# Antibody substitutions against dUTP diphosphatase

Target, dUTP diphosphatase: MATIKFKRLGEHGLPLPSRGNEFAAGVDMAYAGESTVIAAGQRKLLKSGFSVMLPAGHYGRIAPRSGLAYKHGIDVMAGVIDIDYRGEVGIILYNTSEKDFIVSFGDKIAQLVVEAISYASPELVDELPETDRGEGGYGSTGHSVLA

Starting antibody Fv, numbered sequentially along each chain: VH: QVQLQESGAELVRPGASVKLSCKASGYTFSQYNINWVKQRPGQGLEWIGNIEVLDDDINYNQKFKDKATLTVDKSSNTAYIQLSSPTSEDSAVYYCTRWHGGKRYWGQGTTLTVSA VL: DIQLTQSPALMSASPGEKVTMTCSASSSVLSVYWYQQKPRSSPKPWIYLTKNLFSGVPARFSGSGSGTSYSLTISSMEAEDAATYYCQQQYLPPHTFGGGTKLELK

Structure prediction before any mutation:
Amino acid sequence: MATIKFKRLGEHGLPLPSRGNEFAAGVDMAYAGESTVIAAGQRKLLKSGFSVMLPAGHYGRIAPRSGLAYKHGIDVMAGVIDIDYRGEVGIILYNTSEKDFIVSFGDKIAQLVVEAISYASPELVDELPETDRGEGGYGSTGHSVLA
Amino acid sequence: QVQLQESGAELVRPGASVKLSCKASGYTFSQYNINWVKQRPGQGLEWIGNIEVLDDDINYNQKFKDKATLTVDKSSNTAYIQLSSPTSEDSAVYYCTRWHGGKRYWGQGTTLTVSA
Amino acid sequence: DIQLTQSPALMSASPGEKVTMTCSASSSVLSVYWYQQKPRSSPKPWIYLTKNLFSGVPARFSGSGSGTSYSLTISSMEAEDAATYYCQQQYLPPHTFGGGTKLELK
Repeated sequence: MATIKFKRLGEHGLPLPSRGNEFAAGVDMAYAGESTVIAAGQRKLLKSGFSVMLPAGHYGRIAPRSGLAYKHGIDVMAGVIDIDYRGEVGIILYNTSEKDFIVSFGDKIAQLVVEAISYASPELVDELPETDRGEGGYGSTGHSVLA
Repeated sequence: QVQLQESGAELVRPGASVKLSCKASGYTFSQYNINWVKQRPGQGLEWIGNIEVLDDDINYNQKFKDKATLTVDKSSNTAYIQLSSPTSEDSAVYYCTRWHGGKRYWGQGTTLTVSA
Repeated sequence: DIQLTQSPALMSASPGEKVTMTCSASSSVLSVYWYQQKPRSSPKPWIYLTKNLFSGVPARFSGSGSGTSYSLTISSMEAEDAATYYCQQQYLPPHTFGGGTKLELK
């Protein structure tokens, strides 16, 4: 079974990142820094205290935690972690709300989702094969079930 | 291996601005916060503020916002506290500290004496 | 701002006595940190994250608490434990300290 390898950076006492349950898509990532505030409408780069090694054929995606998004308006900006990245995992939180958001040491601030990906090479071609859909899209099959 | 080396004791006259330094070593300076703490003789500890060196944010205890100015020089791994218009109330030991992962590392302290 | 109130401000204990001192927060914090300070010395980290002893801290020390109420306990007082103990919160800036509990040998 493939694993996500974490290296602890520095001497922080955070536990190994883990899933909330065996079916959770992402591994909970905690804030490793000194307590701080993300002002209303602002963003901040937050330290996770770990670097990662992802299994072959995958990349990492830093995703929001639904509770923070729903209850506090907290989203994640960027968040693609390439397989060869060995720096500290940084978590960019965006506070979409009108209230300041407090981030304390040890708070679960995001999740890491490990996703299978194709590394298909880009290729420029003169033409693409025809399909039945062709250039159809954007609601080409109608805009209402009542029509 | 974390070391915070503070500047030597200072004796200043009231009103003469003073700047104390804290040179850090043994870690990547730009990645961690520097905090400053005041202790007057025979008194408790007061948190003055910190610099979040990574994103250049400075947070002050409101009590010290008009007294202290915190700065860093990333090229020399040095943090500074400047005290404006010092009075005898500012006579104290000033500690720089580095917080990391639930642990706080302390400098040796700089004694500031403001004498008439 | 979160205020920390330490009680008592001053106490004494004989060798072998159990010592308990408290740190109360004006609003909930996740944990507190404890420091030991002896005269003419900088504070020493003592207990972090409420209950974890720093290296070199004797096993007779322990910490406990949650929410707004925290304590430091010495199971059996020794002469070297005479010092001033400070608690600190790091949940919300400003990262305030308690006023201290001075522990003297009786």

All structures and binding changes here are computational predictions, not experimental observations.

## Trial 1: heavy G101I and R104K

Heavy Gly101 makes a backbone-to-backbone hydrogen bond with target Gly13, and heavy Arg104 forms a salt bridge with target Glu34. Are G101I and R104K together expected to raise or lower affinity?

Result: Expected to lower it, so the starting design stays. No reliable binding pose emerges. Branched isoleucine may not fit where glycine approaches the target, but the two effects cannot be separated.

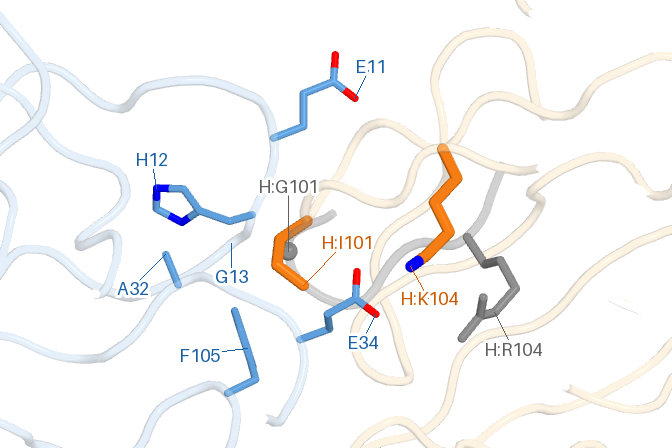
Heavy G101I and R104K near target Gly13 and Glu34, with old side chains gray, new ones orange and target residues blue. In every panel, a dashed line is a polar contact in that particular model; the description keeps to bonds found in a majority of the models.

## Trial 2: heavy R104V and light L49Y

Heavy Arg104 pairs with target Glu34, while light Leu49 rests against target Phe105. Is a variant with R104V and L49Y likely to keep, gain or lose binding?

Result: Likely to lose a great deal. Its placement is uncertain. Valine cannot form the salt bridge and tyrosine may crowd Phe105, so either could contribute.

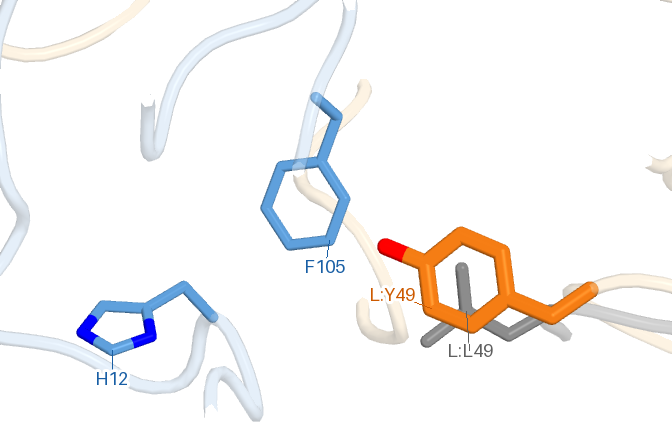
Light L49Y beside target His12 and Phe105.

## Trial 3: heavy W99K and H100Y

Heavy Trp99 lies against target Gly33, Glu34 and Phe105, while heavy His100 grazes target Leu9 through His12. If we introduce W99K and H100Y, should we expect improvement?

Result: No, expect a steep decline. The model finds no dependable pose. Losing the aromatic surface at heavy 99 is a plausible cause, though H100Y may share responsibility.

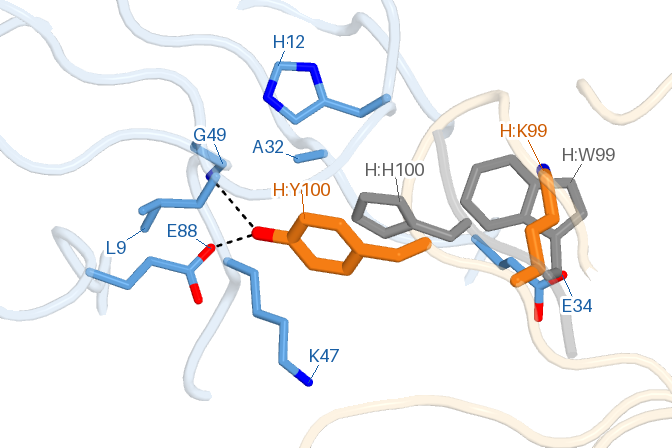
Heavy W99K and H100Y among target Leu9, His12, Glu34 and Lys47.

## Trial 4: heavy E52D and G102W

Heavy Glu52 hydrogen-bonds to target Thr36 and forms a salt bridge with target Lys44; heavy Gly102 only brushes target Phe105. Do E52D and G102W give poorer predicted binding than the best design so far?

Result: Yes, far poorer. The new contacts are uncertain. Aspartate may be too short to reach both partners, or tryptophan too bulky for the loop.

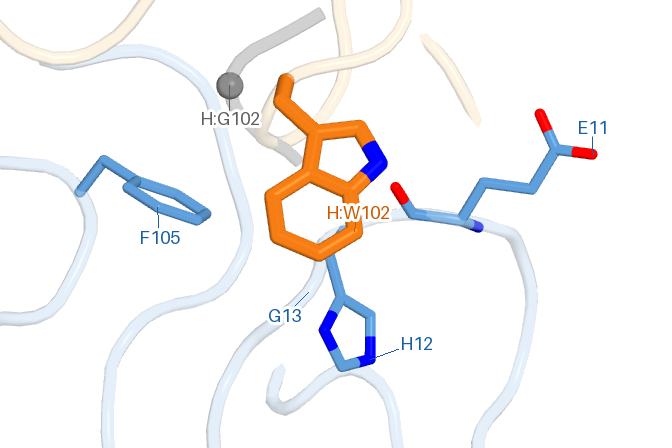
Heavy G102W near target Glu11, His12, Gly13 and Phe105.

## Trial 5: heavy D57E and G101V

Heavy Asp57 forms a salt bridge with target Lys44, and heavy Gly101 bonds to the backbone of target Gly13. Should D57E with G101V enhance or reduce affinity?

Result: A large reduction is expected, with no trustworthy pose. D57E preserves the charge, so suspicion falls on a branched residue again replacing Gly101, although neither substitution is tested alone.

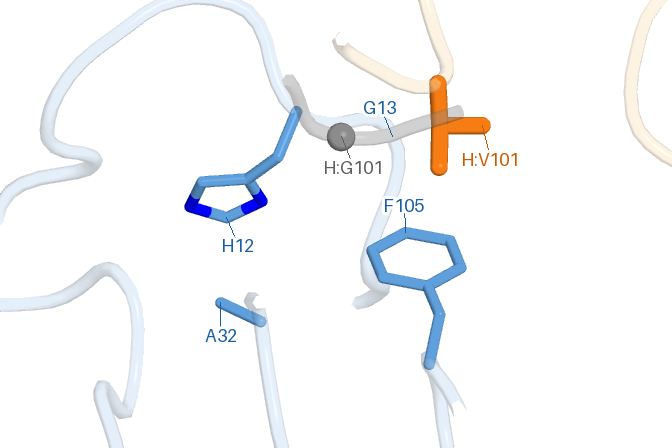
Heavy G101V, overlaid on the earlier design's pose, near target His12, Gly13 and Phe105.

## Trial 6: light P93V

Light Pro93 sits against target Ser35. Is the P93V variant likely to keep, gain or lose binding?

Result: Likely to lose binding, so the starting design still leads. Valine makes no lasting target contact. The proline ring probably shapes the loop to meet Ser35.

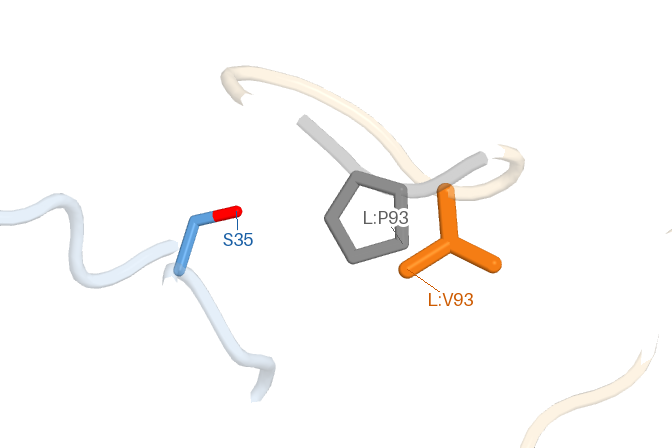
Light P93V beside target Ser35.

## Trial 7: heavy Y32F and N50K

Heavy Tyr32 leans on target Lys47, and heavy Asn50 hydrogen-bonds to target Glu34. If we introduce Y32F and N50K, should the binder improve?

Result: Yes, improvement is expected, and both substitutions carry forward. Phe32 keeps the Lys47 contact, suggesting that the hydroxyl is dispensable, while Lys50 bonds to the backbone of target Ser35. Light Tyr91 gains contact with target Ile102 but loses a backbone hydrogen bond to target Ser104. Neither substitution can take sole credit.

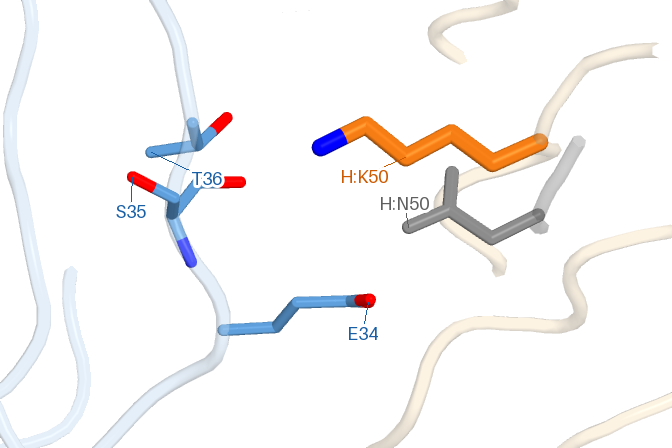
Heavy N50K beside target Glu34, Ser35 and Thr36.

## Trial 8: heavy F32N and R104K

Heavy Phe32 contacts target Lys47, and heavy Arg104 pairs with target Glu34. Is it true that F32N and R104K weaken predicted binding relative to the best design so far?

Result: Yes, so both are dropped. Lys104 keeps the salt bridge and heavy Gln31 gains a backbone hydrogen bond to Lys47, but Asn32 scarcely reaches that lysine. Lost ring packing may explain the decline, though lysine may also replace arginine imperfectly.

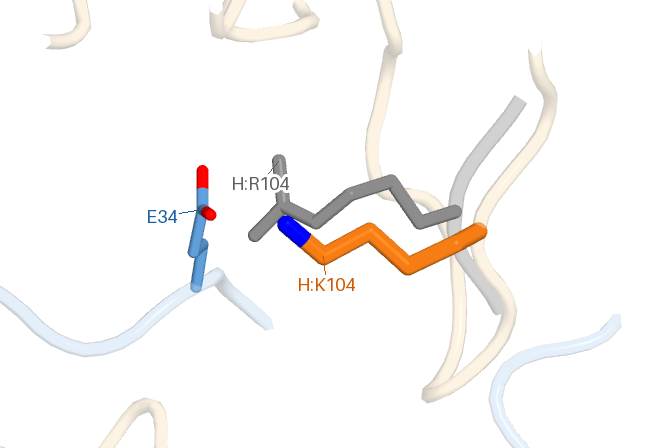
Heavy R104K beside target Glu34.

## Trial 9: heavy W99N

Heavy Trp99 covers target Gly33, Glu34 and Phe105. Is W99N expected to be affinity-enhancing or affinity-reducing?

Result: Expected to be strongly reducing. The variant cannot be placed reliably. Small, polar asparagine probably cannot replace the ring's broad packing surface.

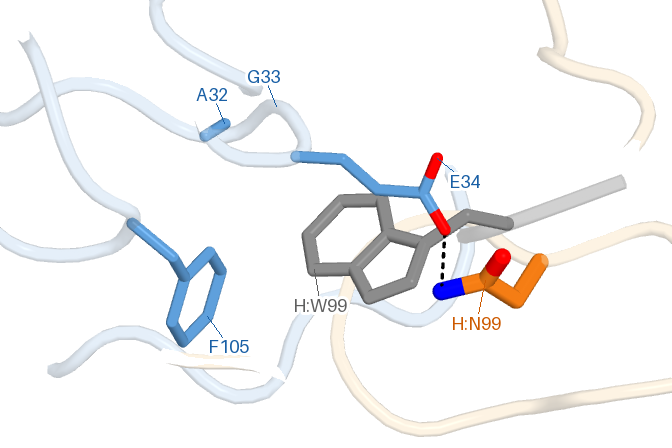
Heavy W99N near target Gly33, Glu34 and Phe105.

## Trial 10: heavy W99F

Heavy Trp99 remains against target Gly33, Glu34 and Phe105. Is the W99F variant likely to keep, gain or lose binding?

Result: Likely to gain binding, and it becomes the best design so far. Phe99 meets the same three residues, although heavy Phe32 loses its packing against target Lys47. The smaller aromatic ring may fit more comfortably; the contacts alone do not explain the gain.

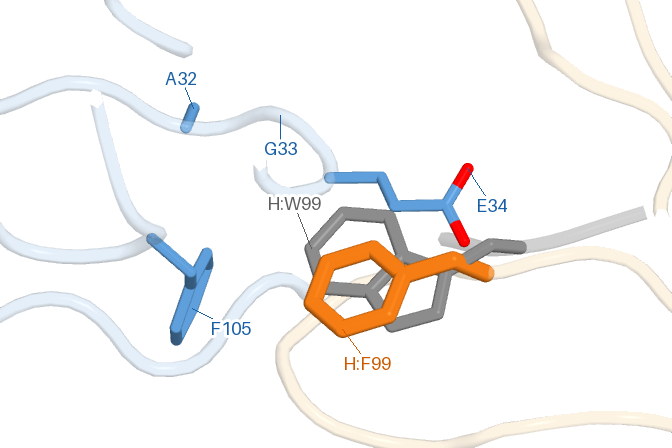
Heavy W99F near target Gly33, Glu34 and Phe105.

## Trial 11: heavy L54F and F99W

Heavy Leu54 just reaches target Leu45, while heavy Phe99 meets target Gly33, Glu34 and Phe105. Should we expect L54F and F99W to improve the binder?

Result: No, expect a decline. Phe54 settles against Leu45, and Trp99 adds target Ala32 to its contacts. Given trial 10, the returning tryptophan is the likely cause, leaving the effect of L54F unknown.

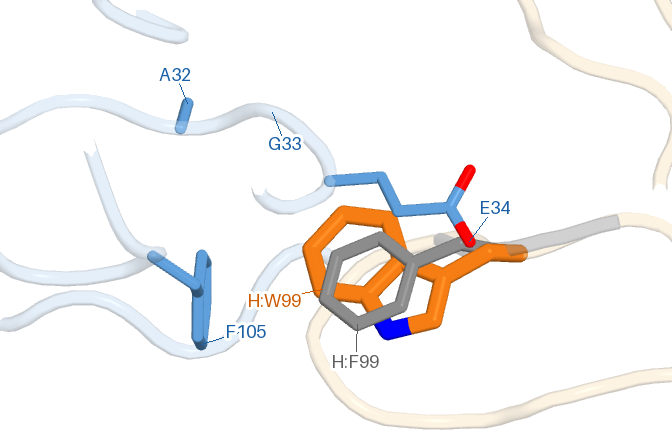
Heavy F99W near target Ala32, Gly33, Glu34 and Phe105.

## Trial 12: heavy Q31W and K50R

Heavy Gln31 makes a backbone hydrogen bond to target Lys47, and heavy Lys50 bonds to the backbone of target Ser35. Do Q31W and K50R give poorer predicted binding than the best design so far?

Result: Yes, so neither is kept. Both bonds survive, Trp31 lies against target Leu45 and Lys47, and target Glu34 gains a salt bridge with Arg50 and packing from light His95. These added contacts leave the decline unexplained.

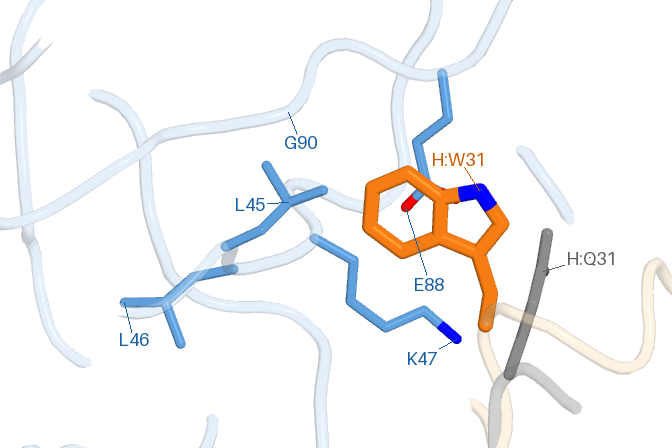
Heavy Q31W near target Leu45, Lys47 and Glu88.

## Trial 13: heavy K50N and light H95F

Heavy Lys50 bonds to the backbone of target Ser35, while light His95 skims target Glu34. If we introduce K50N and H95F, should we expect improvement?

Result: Yes, improvement is expected, and both carry forward. Asn50 recovers its hydrogen bond to Glu34, and Phe95 presses against Glu34 and Ser35. Either may help by enclosing the glutamate more snugly.

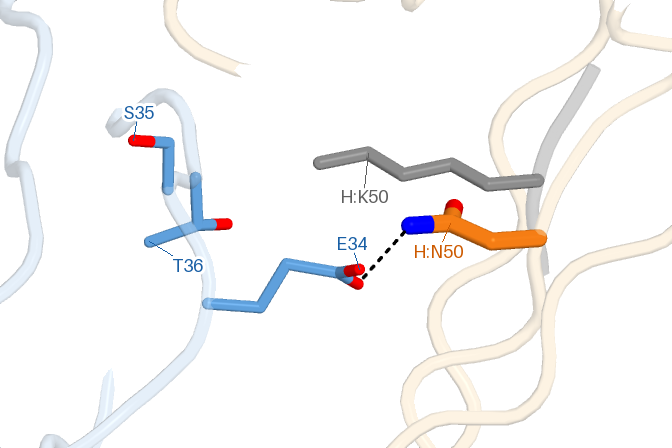
Heavy K50N beside target Glu34, Ser35 and Thr36.

## Trial 14: heavy N33R and E52N

Heavy Asn33 hydrogen-bonds to target Glu34, and heavy Glu52 engages target Thr36 and Lys44. Are N33R and E52N expected to raise or lower affinity?

Result: Expected to lower it sharply, so both are dropped. Arg33 puts positive charge near Lys44, Asn52 holds no stable contact, and heavy Asp55 loses its salt bridge to that lysine. Repulsion and lost attraction probably both contribute.

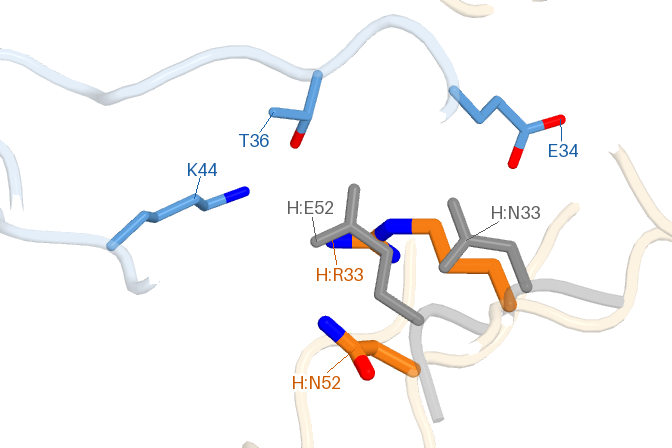
Heavy N33R and E52N near target Glu34, Thr36 and Lys44.

## What the predictions favor

The best design overall comes from trial 13. It differs from the start by heavy Y32F, heavy W99F and light H95F, and ranks far above it, with a confidently modelled interface.

Final sequence: VH: QVQLQESGAELVRPGASVKLSCKASGYTFSQFNINWVKQRPGQGLEWIGNIEVLDDDINYNQKFKDKATLTVDKSSNTAYIQLSSPTSEDSAVYYCTRFHGGKRYWGQGTTLTVSA VL: DIQLTQSPALMSASPGEKVTMTCSASSSVLSVYWYQQKPRSSPKPWIYLTKNLFSGVPARFSGSGSGTSYSLTISSMEAEDAATYYCQQQYLPPFTFGGGTKLELK

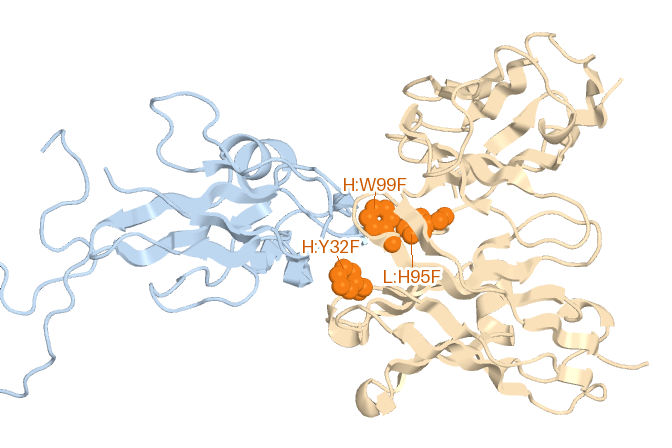
The final complex, with the target pale blue, the binder pale orange and side chains that differ from the start as orange spheres.

The predictions favor complementary partners for two target charges. Glu34 takes hydrogen bonds from heavy Asn33, Asn35 and Asn50 and a salt bridge from heavy Arg104. Lys44 is matched by acidic heavy Glu52, Asp55 and Asp57.

Around these, they favor nonpolar packing. At heavy 99, against target Gly33, Glu34 and Phe105, phenylalanine outranks tryptophan, and asparagine falls far behind. Phenylalanine also appears to suit heavy 32 and light 95, though that evidence comes from paired substitutions. Light Leu49 covers target Phe105, light Tyr91 and Leu92 meet target Ile102, and proline is preferred to valine at light 93.

The predictions discourage losing the ring at heavy 99 and, less certainly, placing positive charge near target Lys44, removing the charge at heavy 104 or enlarging heavy Gly101 and Gly102. Extra contacts from bigger side chains do not by themselves improve predicted binding.